# A minibinder on the helical face of a bAvd-like protein

The binder covered a mostly helical surface of a bacterial bAvd-like domain-containing protein. A nonpolar strip ran along this surface, with a tyrosine and several isoleucines at one end, an exposed phenylalanine farther along, and charged side chains beyond. The 65-residue minibinder laid its third helix along the strip, with its first helix alongside.

Target sequence: MSLDKLQVYTKTSDYMCWLFPITTAFPKAQRFVLAQRIENTVLSIIECIIESNASRQKVPLIRQALTKLEVLQVLMRFAKDQRFVSLKQYEISSQRLAEIGRLLGGWMRQARQHESRSNPHAQSKPLGGQFGNPG

Starting binder: MSSSFALLKSLSGAKKYIRQLLDALKKAKESDDDDDDKDDKIEKLNRELRIAKYMKRFHEAFESQ

Computed backbone of the complex, before any changes:
């Protein structure tokens, strides 16, 4: 298991266990829409990570996880703006999601290198840049 | 506030939490309460069960590595 893959698993697991009590505590009147979308987005990220771990073609699935991570960041900002999440909770969430994004980027880089060796048709990574953060 | 979600940190904890939720769900469905409180309780338990099942799958995928 690569270091980045292990850290993606560990940091994503820790984030979820931290997040779910918070979304459970959203005011009941508004919880239906925003909390549910946040939870569904996080569970979808986990599904992408599980599928990436099992797939030989990991790059598209890791890219999907990174895109969903960006959506989650937007949803957490909305939750902060509505005061369902405190400023401190939003700052912690943003730091943890940025770390997970960097780890997913590292895992994707490793998968691209392995994918290039296994499939000569695949393009090599762009020169002069490194992926580490979601866009 | 409950430490219930703390059980989701490991495979053994997730399995235990699923067992607890299934037992609670069975009891809620067998309850003589036939009002909105029963439906709300079942919906909440189903939400938590869904979350716990995803976490179990997550741990299974990475603890078998």
């Amino acid at each position: 298991m690569s270091l980045d893959k292990l850290q993606v698993y560990t940091k994503t697991s820790d984030y979820m266990c931290w997040l779910f009590p918070i979304t459970t505590a959203f005011p009941k009147a508004q919880r239906f829409v925003l909390a549910q979308r946040i939870e569904n987005t996080v569970l979808s990220i986990i599904e992408c990570i599980i599928e990436s771990n099992a797939s030989r073609q990991k790059v598209p699935l890791i890219r999907q996880a990174l895109t969903k991570l960006e959506v989650l960041q937007v949803l957490m900002r909305f939750a902060k703006d509505q005061r369902f999440v405190s400023l401190k909770q939003y700052e912690i969430s943003s730091q943890r999601l940025a770390e997970i994004g960097r780890l997913l980027g590292g895992w994707m880089r490793q998968a691209r290198q392995h994918e290039s060796r296994s499939n000569p048709h695949a393009q090599s990574k762009p020169l002069g840049g490194q992926f580490g953060n979601p866009g | 506030m409950s430490s219930s979600f703390a059980l989701l940190k490991s495979l053994s904890g997730a399995k235990k939490y699923i067992r607890q939720l299934l037992d609670a769900l069975k009891k809620a469905k067998e309850s003589d309460d036939d009002d909105d409180d029963k439906d709300d309780k079942i919906e909440k338990l189903n939400r938590e069960l869904r979350i716990a099942k995803y976490m179990k799958r997550f741990h299974e995928a990475f603890e078998s590595q």

Every structure and outcome here was computed, and none was confirmed by experiment. Each design was made from the running best and compared with it.

## The contacts of helices 1 and 3

Design 1 combined F5Y, R57Y and F62I, and the prediction was that recognition of the target would deteriorate sharply. Binder Phe5 had rested on target Phe20 and Pro21, while binder Arg57 only grazed the surface. Binder Phe62 had spread across target Met1, Lys5, Tyr9, Ile49 and Asn53, a patch that a smaller, branched isoleucine might cover poorly. The variant could not be placed reliably, however, and no single replacement could be blamed.

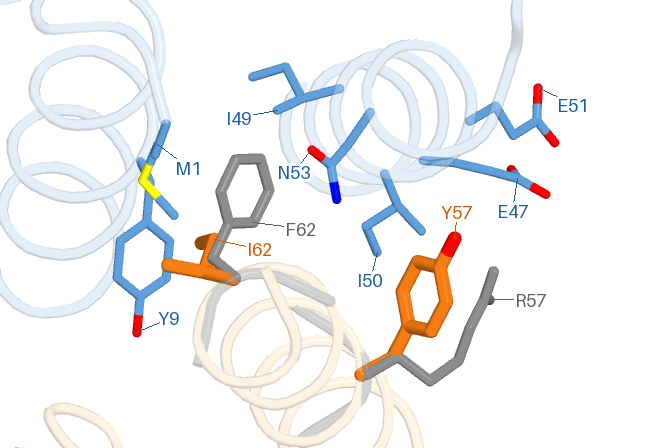
F62I and R57Y laid onto the earlier design's pose near target Tyr9, Ile49, Ile50 and Asn53, with old side chains gray, new ones orange and target residues blue. Only one of the repeated predictions is pictured each time, with dashes for its possible hydrogen bonds; some don't hold up in repeat predictions, and the text doesn't count them.

In design 2, F58L was expected to weaken binding. Binder Phe58, on helix 3, had filled a pocket lined by target Tyr9, Thr12 and Ser13 on one side and Ile46, Ile49 and Ile50 on the other. Leucine packed against only Ile46 and Ile50, with a backbone hydrogen bond to Tyr9. It seemed that nonpolar character was not enough when the side chain failed to span the pocket.

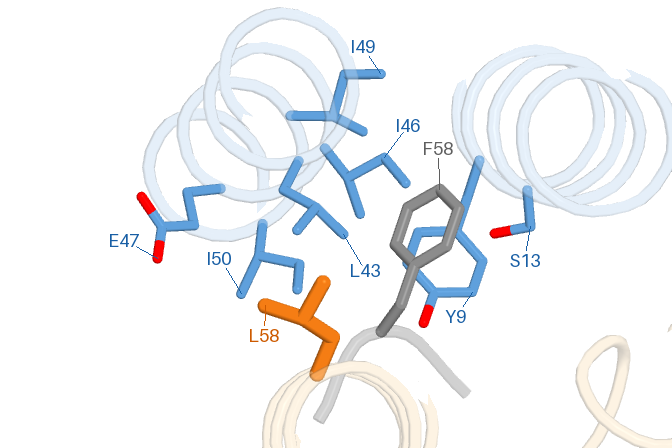
F58L among target Tyr9, Ser13, Ile46, Ile49 and Ile50.

Introducing R47I, H59Q and E63I in design 3 greatly lowered the predicted affinity. Binder Arg47 gave up its salt bridge to target Glu39. Binder Gln59 preserved the histidine's hydrogen bond and packing with target Tyr9, and binder Ile63 made no lasting contact. The whole binder also shifted, and its Phe58 came away from target Tyr9 and Thr12. That loosening may have mattered, but it could not be traced to one replacement.

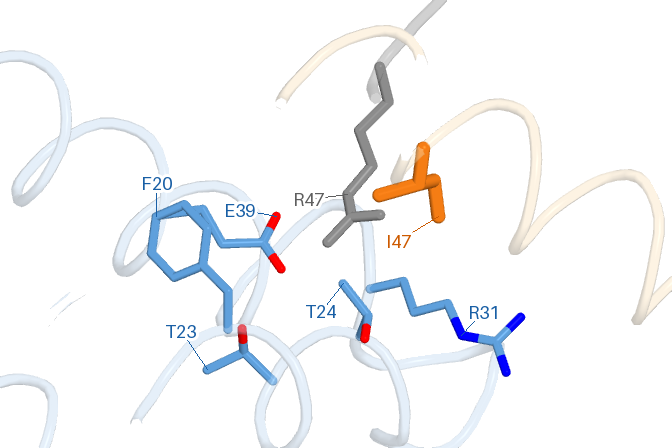
R47I near target Thr24, Arg31 and Glu39.

Design 4 carried K9W alone and was predicted to bind much worse. Binder Lys9, on helix 1, had lain against target Cys17, and with tryptophan there the complex had no dependable pose. A rigid double ring may not have fitted where a flexible chain had, though no contacts were available to show this. The starting binder remained the running best.

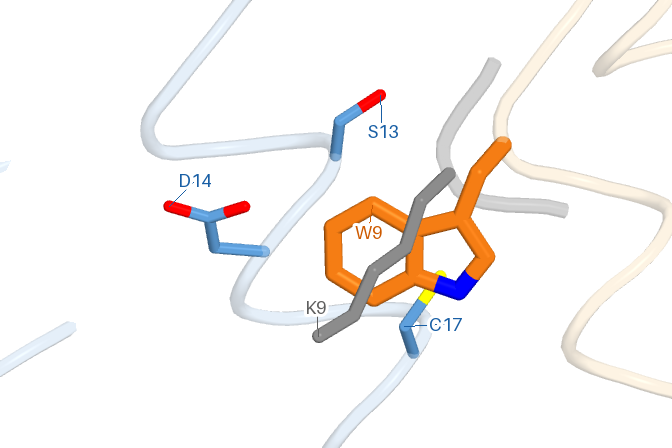
K9W beside target Ser13, Asp14 and Cys17.

## Around target Phe20 and along the strip

In the computational screen, E48A in design 5 was predicted to strengthen binding. Binder Glu48, on helix 3, had made no stable contact, whereas alanine packed against target Phe20. Binder Leu8 also reached that ring, and binder Ile51 gained target Met16. A methyl group probably suited the nonpolar surface better than a carboxylate, which is costly to strip of water. The gain came despite losing the salt bridge from binder Asp40 to target Lys28 and the hydrogen bond from binder Gln65 to target Lys5. E48A was carried forward.

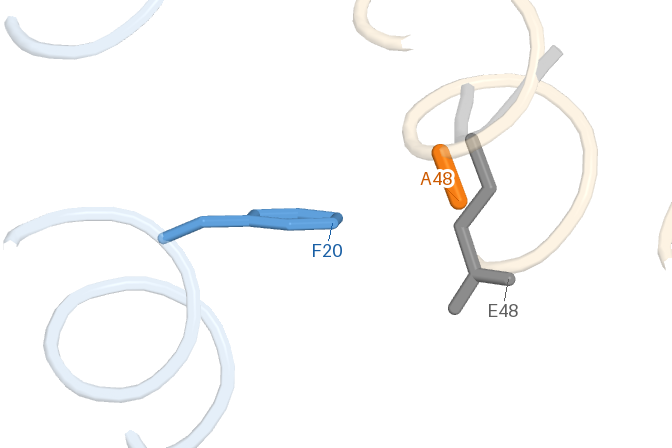
E48A beside target Phe20.

Design 6, bearing Y17N, I51L and F62W, fell far below the running best in the prediction. Binder Asn17, on helix 2, lost the tyrosine's faint contact with target Phe20. Binder Leu51 held Phe20 but not target Met16 or Glu39, and binder Trp62 kept target Lys5, Tyr9 and Asn53 while losing Met1 and Ile49. The new contact between binder Ala48 and target Phe20 disappeared too. Shape seemed to matter even among similar side chains, although the three effects could not be separated.

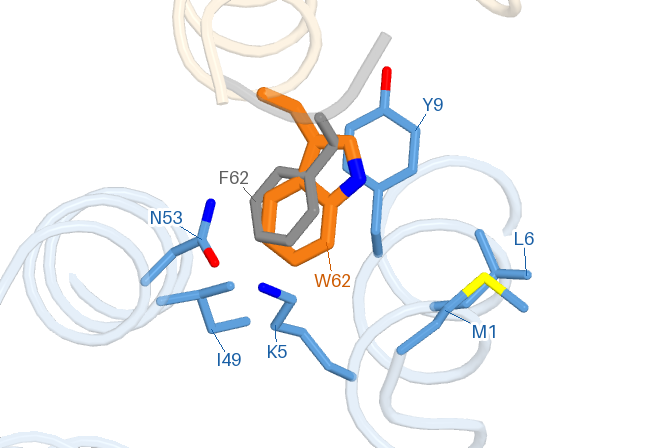
F62W among target Met1, Lys5, Tyr9, Ile49 and Asn53.

With M1S, S4G and F5A made together in design 7, recognition of the target was predicted to improve. Binder Ser1 stayed off the interface and Gly4 just brushed target Phe20. Binder Ala5 only skimmed target Cys17, Phe20 and Pro21, giving up the firmer packing of the phenylalanine. Meanwhile, binder Tyr17 settled against Phe20. Less bulk on helix 1 may have let helix 2 close in, but the credit belonged to the set. All three replacements joined E48A in the running best.

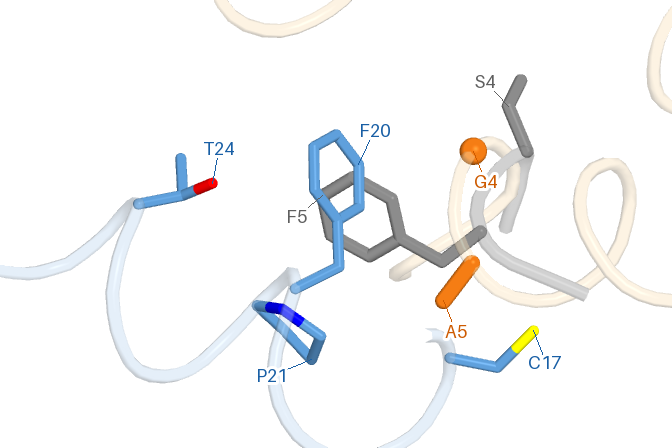
F5A and S4G near target Cys17, Phe20 and Pro21.

In design 8, I51S, M55K and F62L were expected to weaken binding severely. Binder Ile51 had contacted target Met16, Phe20, Glu39 and Leu43, and binder Met55 had lain on target Ser13 and Met16. The design put a hydroxyl and a charge into this largely nonpolar stretch and also removed the ring of binder Phe62. Any of these could have cost packing, but the variant had no trustworthy pose in which to check.

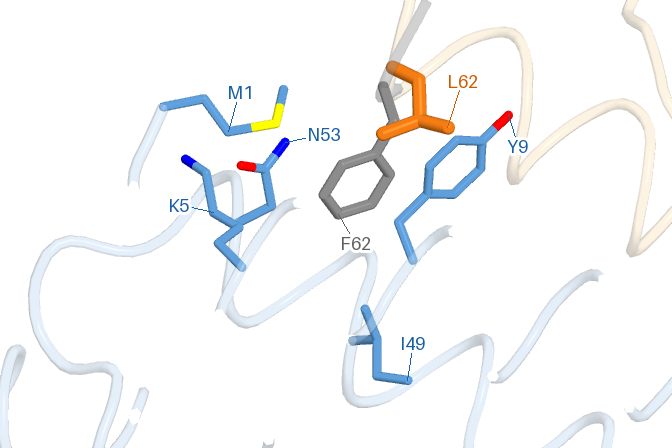
F62L laid onto the earlier design's pose, near target Met1, Lys5, Tyr9, Ile49 and Asn53.

Introducing L8M, R47L and F58W in design 9 lowered the computed affinity by a wide margin. Binder Met8 still touched target Phe20, and binder Leu47 packed against target Glu39 without a salt bridge. Binder Trp58 reached the same pocket residues as phenylalanine and hydrogen-bonded to target Ser13. Nearby, binder Arg50 and Ile51 lost target Leu43, and binder Ala61 lost its backbone hydrogen bond to target Asn53. The larger ring might have propped helix 3 away from the surface, though it was never tested alone.

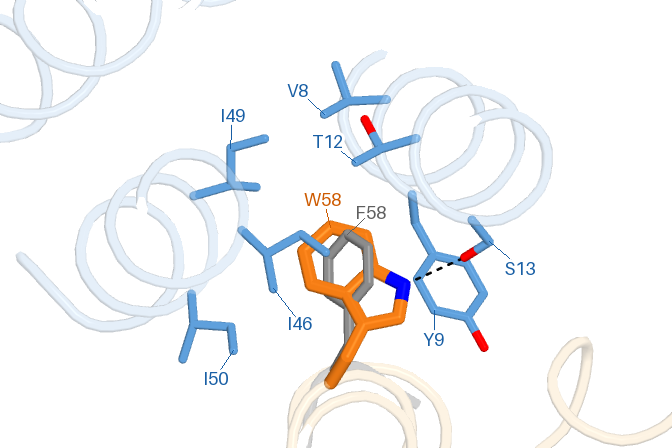
F58W among target Tyr9, Thr12, Ser13, Ile46, Ile49 and Ile50.

## The Arg31 edge and the Tyr9 pocket

The E43N variant, design 10, was predicted to bind about as well as the running best and was not kept. Binder Glu43, on helix 3, had formed a salt bridge with target Arg31 and packed against target Phe32, and asparagine retained only the packing. Binder Asp40 also lost its bridge to Arg31, but binder Asp37 gained one to target Lys28, and binder Lys44 and Arg47 no longer sat near the like-charged Arg31. These exchanges probably balanced out.

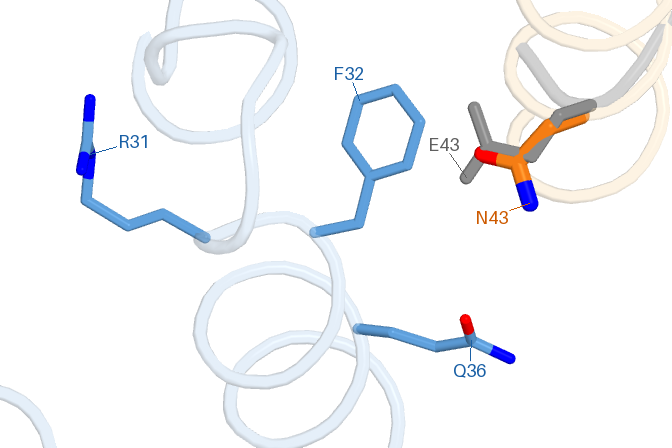
E43N near target Arg31, Phe32 and Gln36.

In design 11, I51K, R57K and F58L were predicted to weaken binding greatly. Binder Lys51 found a salt bridge with target Glu39 and a hydrogen bond with target Thr24, but lost the isoleucine's packing on target Met16 and Leu43. Binder Lys57 had no stable contact, and binder Leu58 again held only target Ile46 and Ile50. The pose moved, pulling binder Tyr17 and Ala48 off target Phe20. The new polar bonds apparently could not make up for the packing lost across the design.

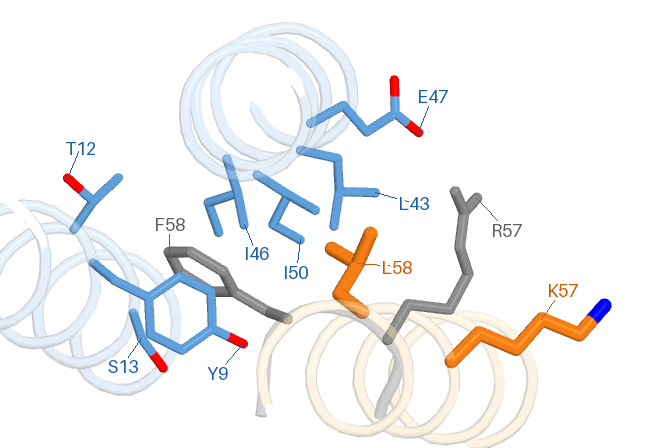
F58L and R57K near target Tyr9, Ile46, Glu47 and Ile50.

Design 12, bearing S2N, Y54V and F58L, performed like the running best in the prediction and was not adopted. Binder Asn2 lay off the interface. Binder Val54 kept the tyrosine's contact with target Leu43 and added Ile46. This time binder Leu58 reached target Tyr9 and Ser13 as well as Ile46 and Ile50. A smaller neighbour one helical turn away may have let leucine settle across the pocket.

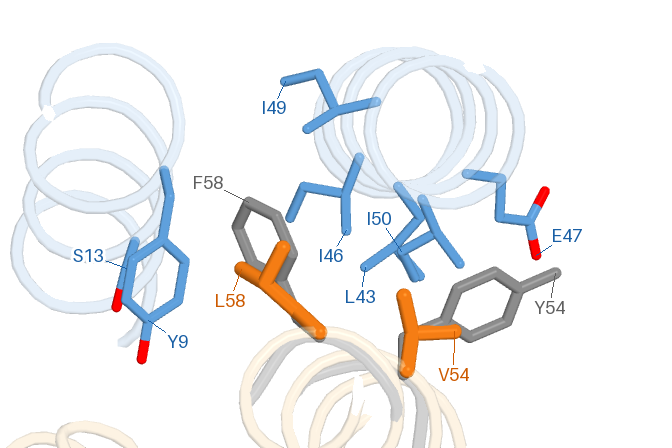
F58L and Y54V near target Tyr9, Ser13, Leu43, Ile46 and Ile50.

When F58L was made alone in design 13, recognition was predicted to deteriorate. As in design 2, binder Leu58 packed only on target Ile46 and Ile50 and made a backbone hydrogen bond with Tyr9. Binder Leu8 and Tyr17 also lost target Phe20. The comparison suggested that the accompanying replacements in design 12 had compensated for leucine, with Y54V the likelier contributor because it sat beside the pocket.

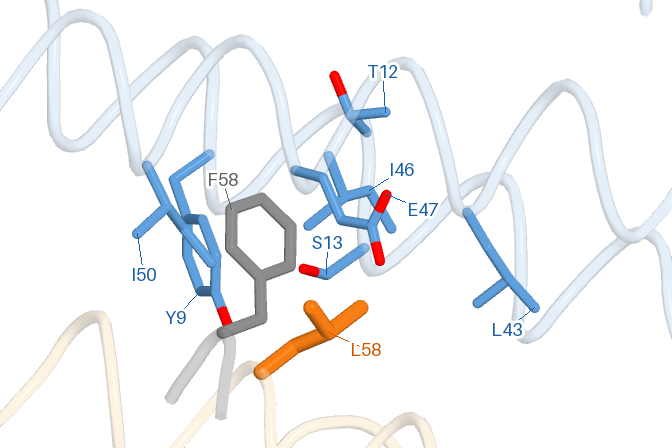
F58L among target Tyr9, Thr12, Ser13, Ile46 and Ile50.

## The flanks and end of helix 3

In design 14, E43D, R50F and A61Y were expected to weaken binding substantially. Binder Asp43 kept the salt bridge to target Arg31 but no longer reached Phe32. Binder Phe50 lost the arginine's hydrogen bond to target Asn40 and only grazed Leu43, which binder Ile51 lost as well. Binder Tyr61 still packed on target Ile50 and hydrogen-bonded to Asn53. Either the lost contacts or the added bulk at position 61 could have contributed.

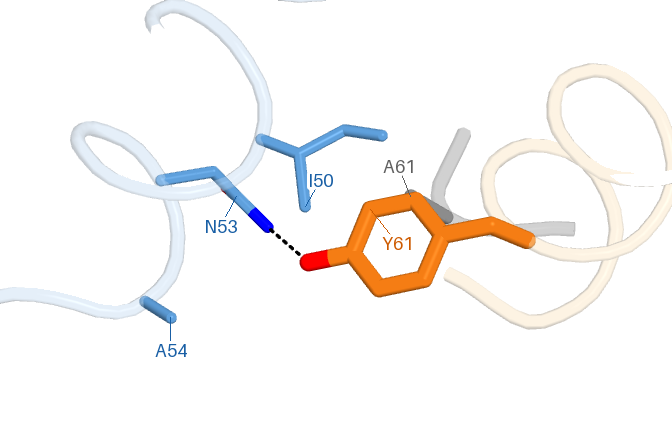
A61Y beside target Ile50, Asn53 and Ala54.

Introducing E63N in design 15 kept the predicted affinity about level. Binder Glu63, in the tail after helix 3, had only a glancing contact with target Tyr9, and asparagine had no consistent one. The position appeared to contribute little, and the replacement was not retained.

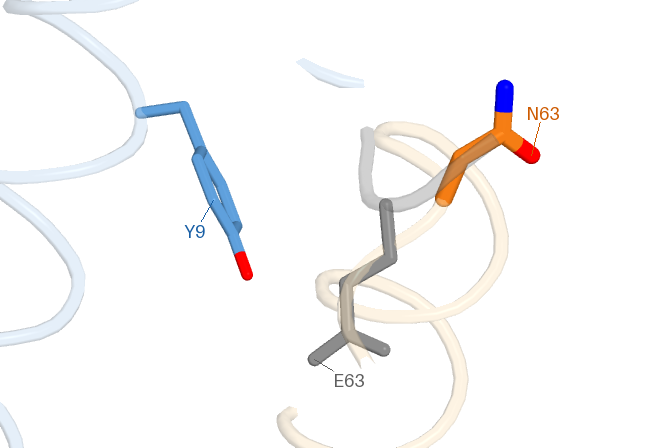
E63N near target Tyr9.

The K44R variant, design 16, was modelled to bind about the same and was also set aside. Binder Lys44 had sat near the like-charged target Arg31. Arginine added some packing against that residue but preserved the positive charge, so any repulsion presumably remained.

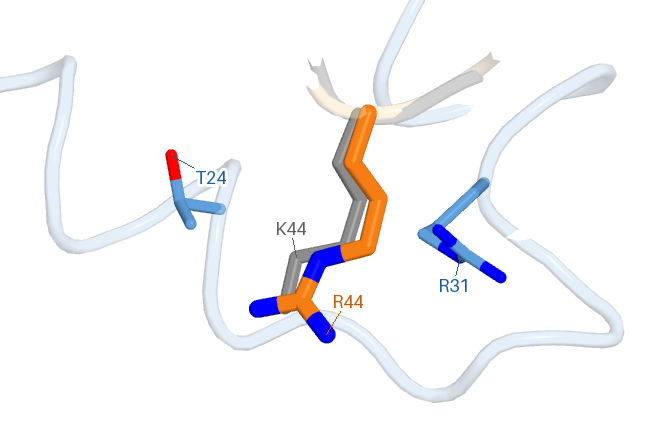
K44R near target Thr24 and Arg31.

In design 17, R47M was predicted to leave binding essentially unchanged, so the running best stood. Binder Arg47 had formed a salt bridge with target Glu39 while pressing against the positive target Arg31. Methionine simply packed on Glu39, and binder Glu43 picked up a hydrogen bond to target Gln36. Removing an attraction and a repulsion together may have made little net difference.

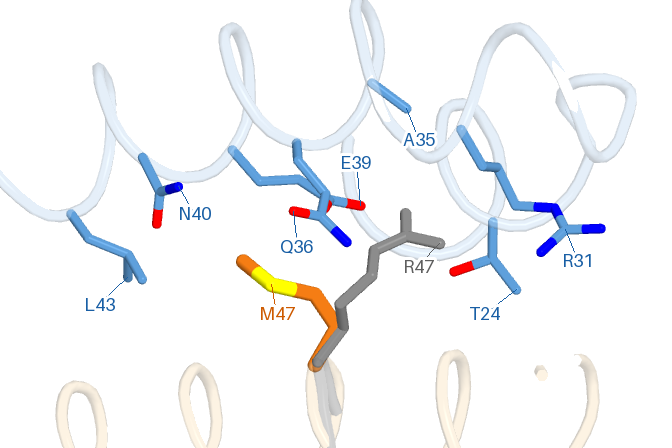
R47M near target Arg31, Gln36 and Glu39.

Design 18, bearing R47G, also matched the running best in the prediction without replacing it. Binder Gly47 had no sustained contact with the target, so even methionine's packing seemed dispensable. This made the lost salt bridge to target Glu39 an unlikely explanation for designs 3 and 9.

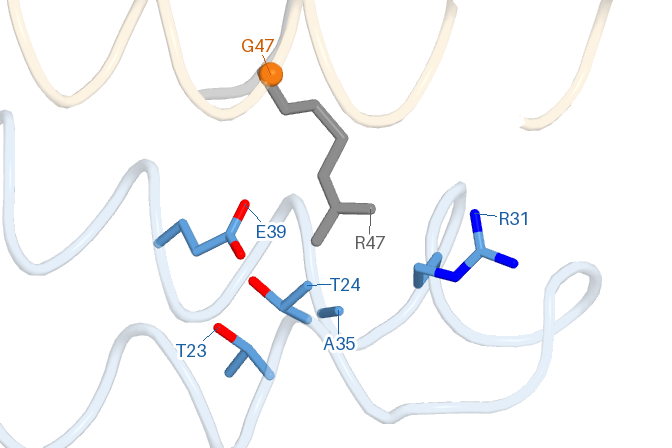
R47G near target Thr24, Arg31 and Glu39.

With Y54V made alone in design 19, recognition was predicted to continue about as before, and the replacement was not kept. Binder Val54 packed on target Leu43 and Ile46, where tyrosine had packed only on Leu43. A compact nonpolar side chain seemed sufficient here. Any benefit it brought to design 12 therefore appeared to depend on the other replacements there.

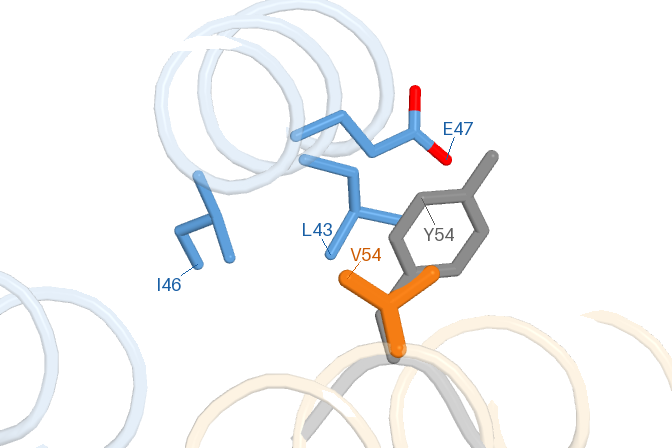
Y54V beside target Leu43, Ile46 and Glu47.

## What this surface wants from a binder

The best design overall was design 7, which carried M1S, S4G, F5A and E48A. Its predicted binding was far better than that of the starting binder, and its interface was modelled with confidence.

Final binder: SSSGAALLKSLSGAKKYIRQLLDALKKAKESDDDDDDKDDKIEKLNRALRIAKYMKRFHEAFESQ

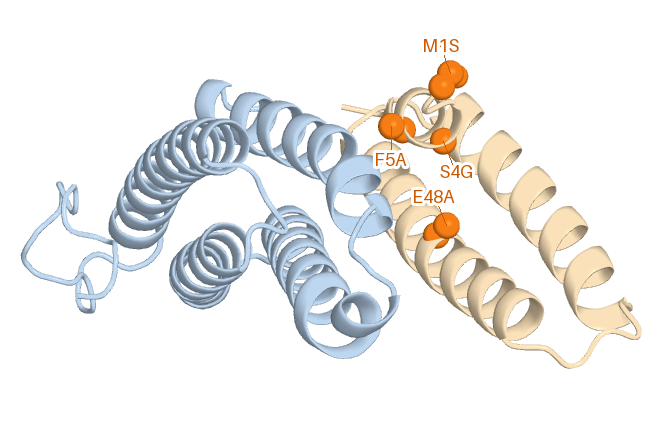
The whole final complex, with the target pale blue, the binder pale orange and the side chains that differ from the start shown as orange spheres.

The predictions favored a close nonpolar fit along helix 3. Binder Phe58 spanned the pocket between target Tyr9 and Ile46, Ile49 and Ile50, and leucine matched it only alongside S2N and Y54V. Binder Phe62 covered the adjoining patch, while Ile51 and Met55 lay over target Met16. Every design that altered one of those three fared far worse, although each carried other replacements too. Binder position 54 accepted either tyrosine or valine against target Leu43. Binder Arg50, His59 and the backbone of Ala61 supplied hydrogen bonds to target Asn40, Tyr9 and Asn53, whose individual worth was not isolated.

Around target Phe20, the predictions favored alanine over glutamate at binder position 48 and, as a set, smaller residues at positions 1, 4 and 5. In that arrangement, binder Leu8, Tyr17, Ala48 and Ile51 all gathered on the ring.

The charged edge near target Arg31 and Glu39 was more forgiving, as was the binder's tail: single replacements at binder positions 43, 44, 47 and 63 brought neither predicted gain nor loss. The predictions argued against tryptophan at binder position 9 and against leucine at 58 on its own. Less directly, they also warned against tryptophan at 58 or 62 and against polar or charged side chains at 51 and 55, where even a design with a new salt bridge was predicted to bind far worse.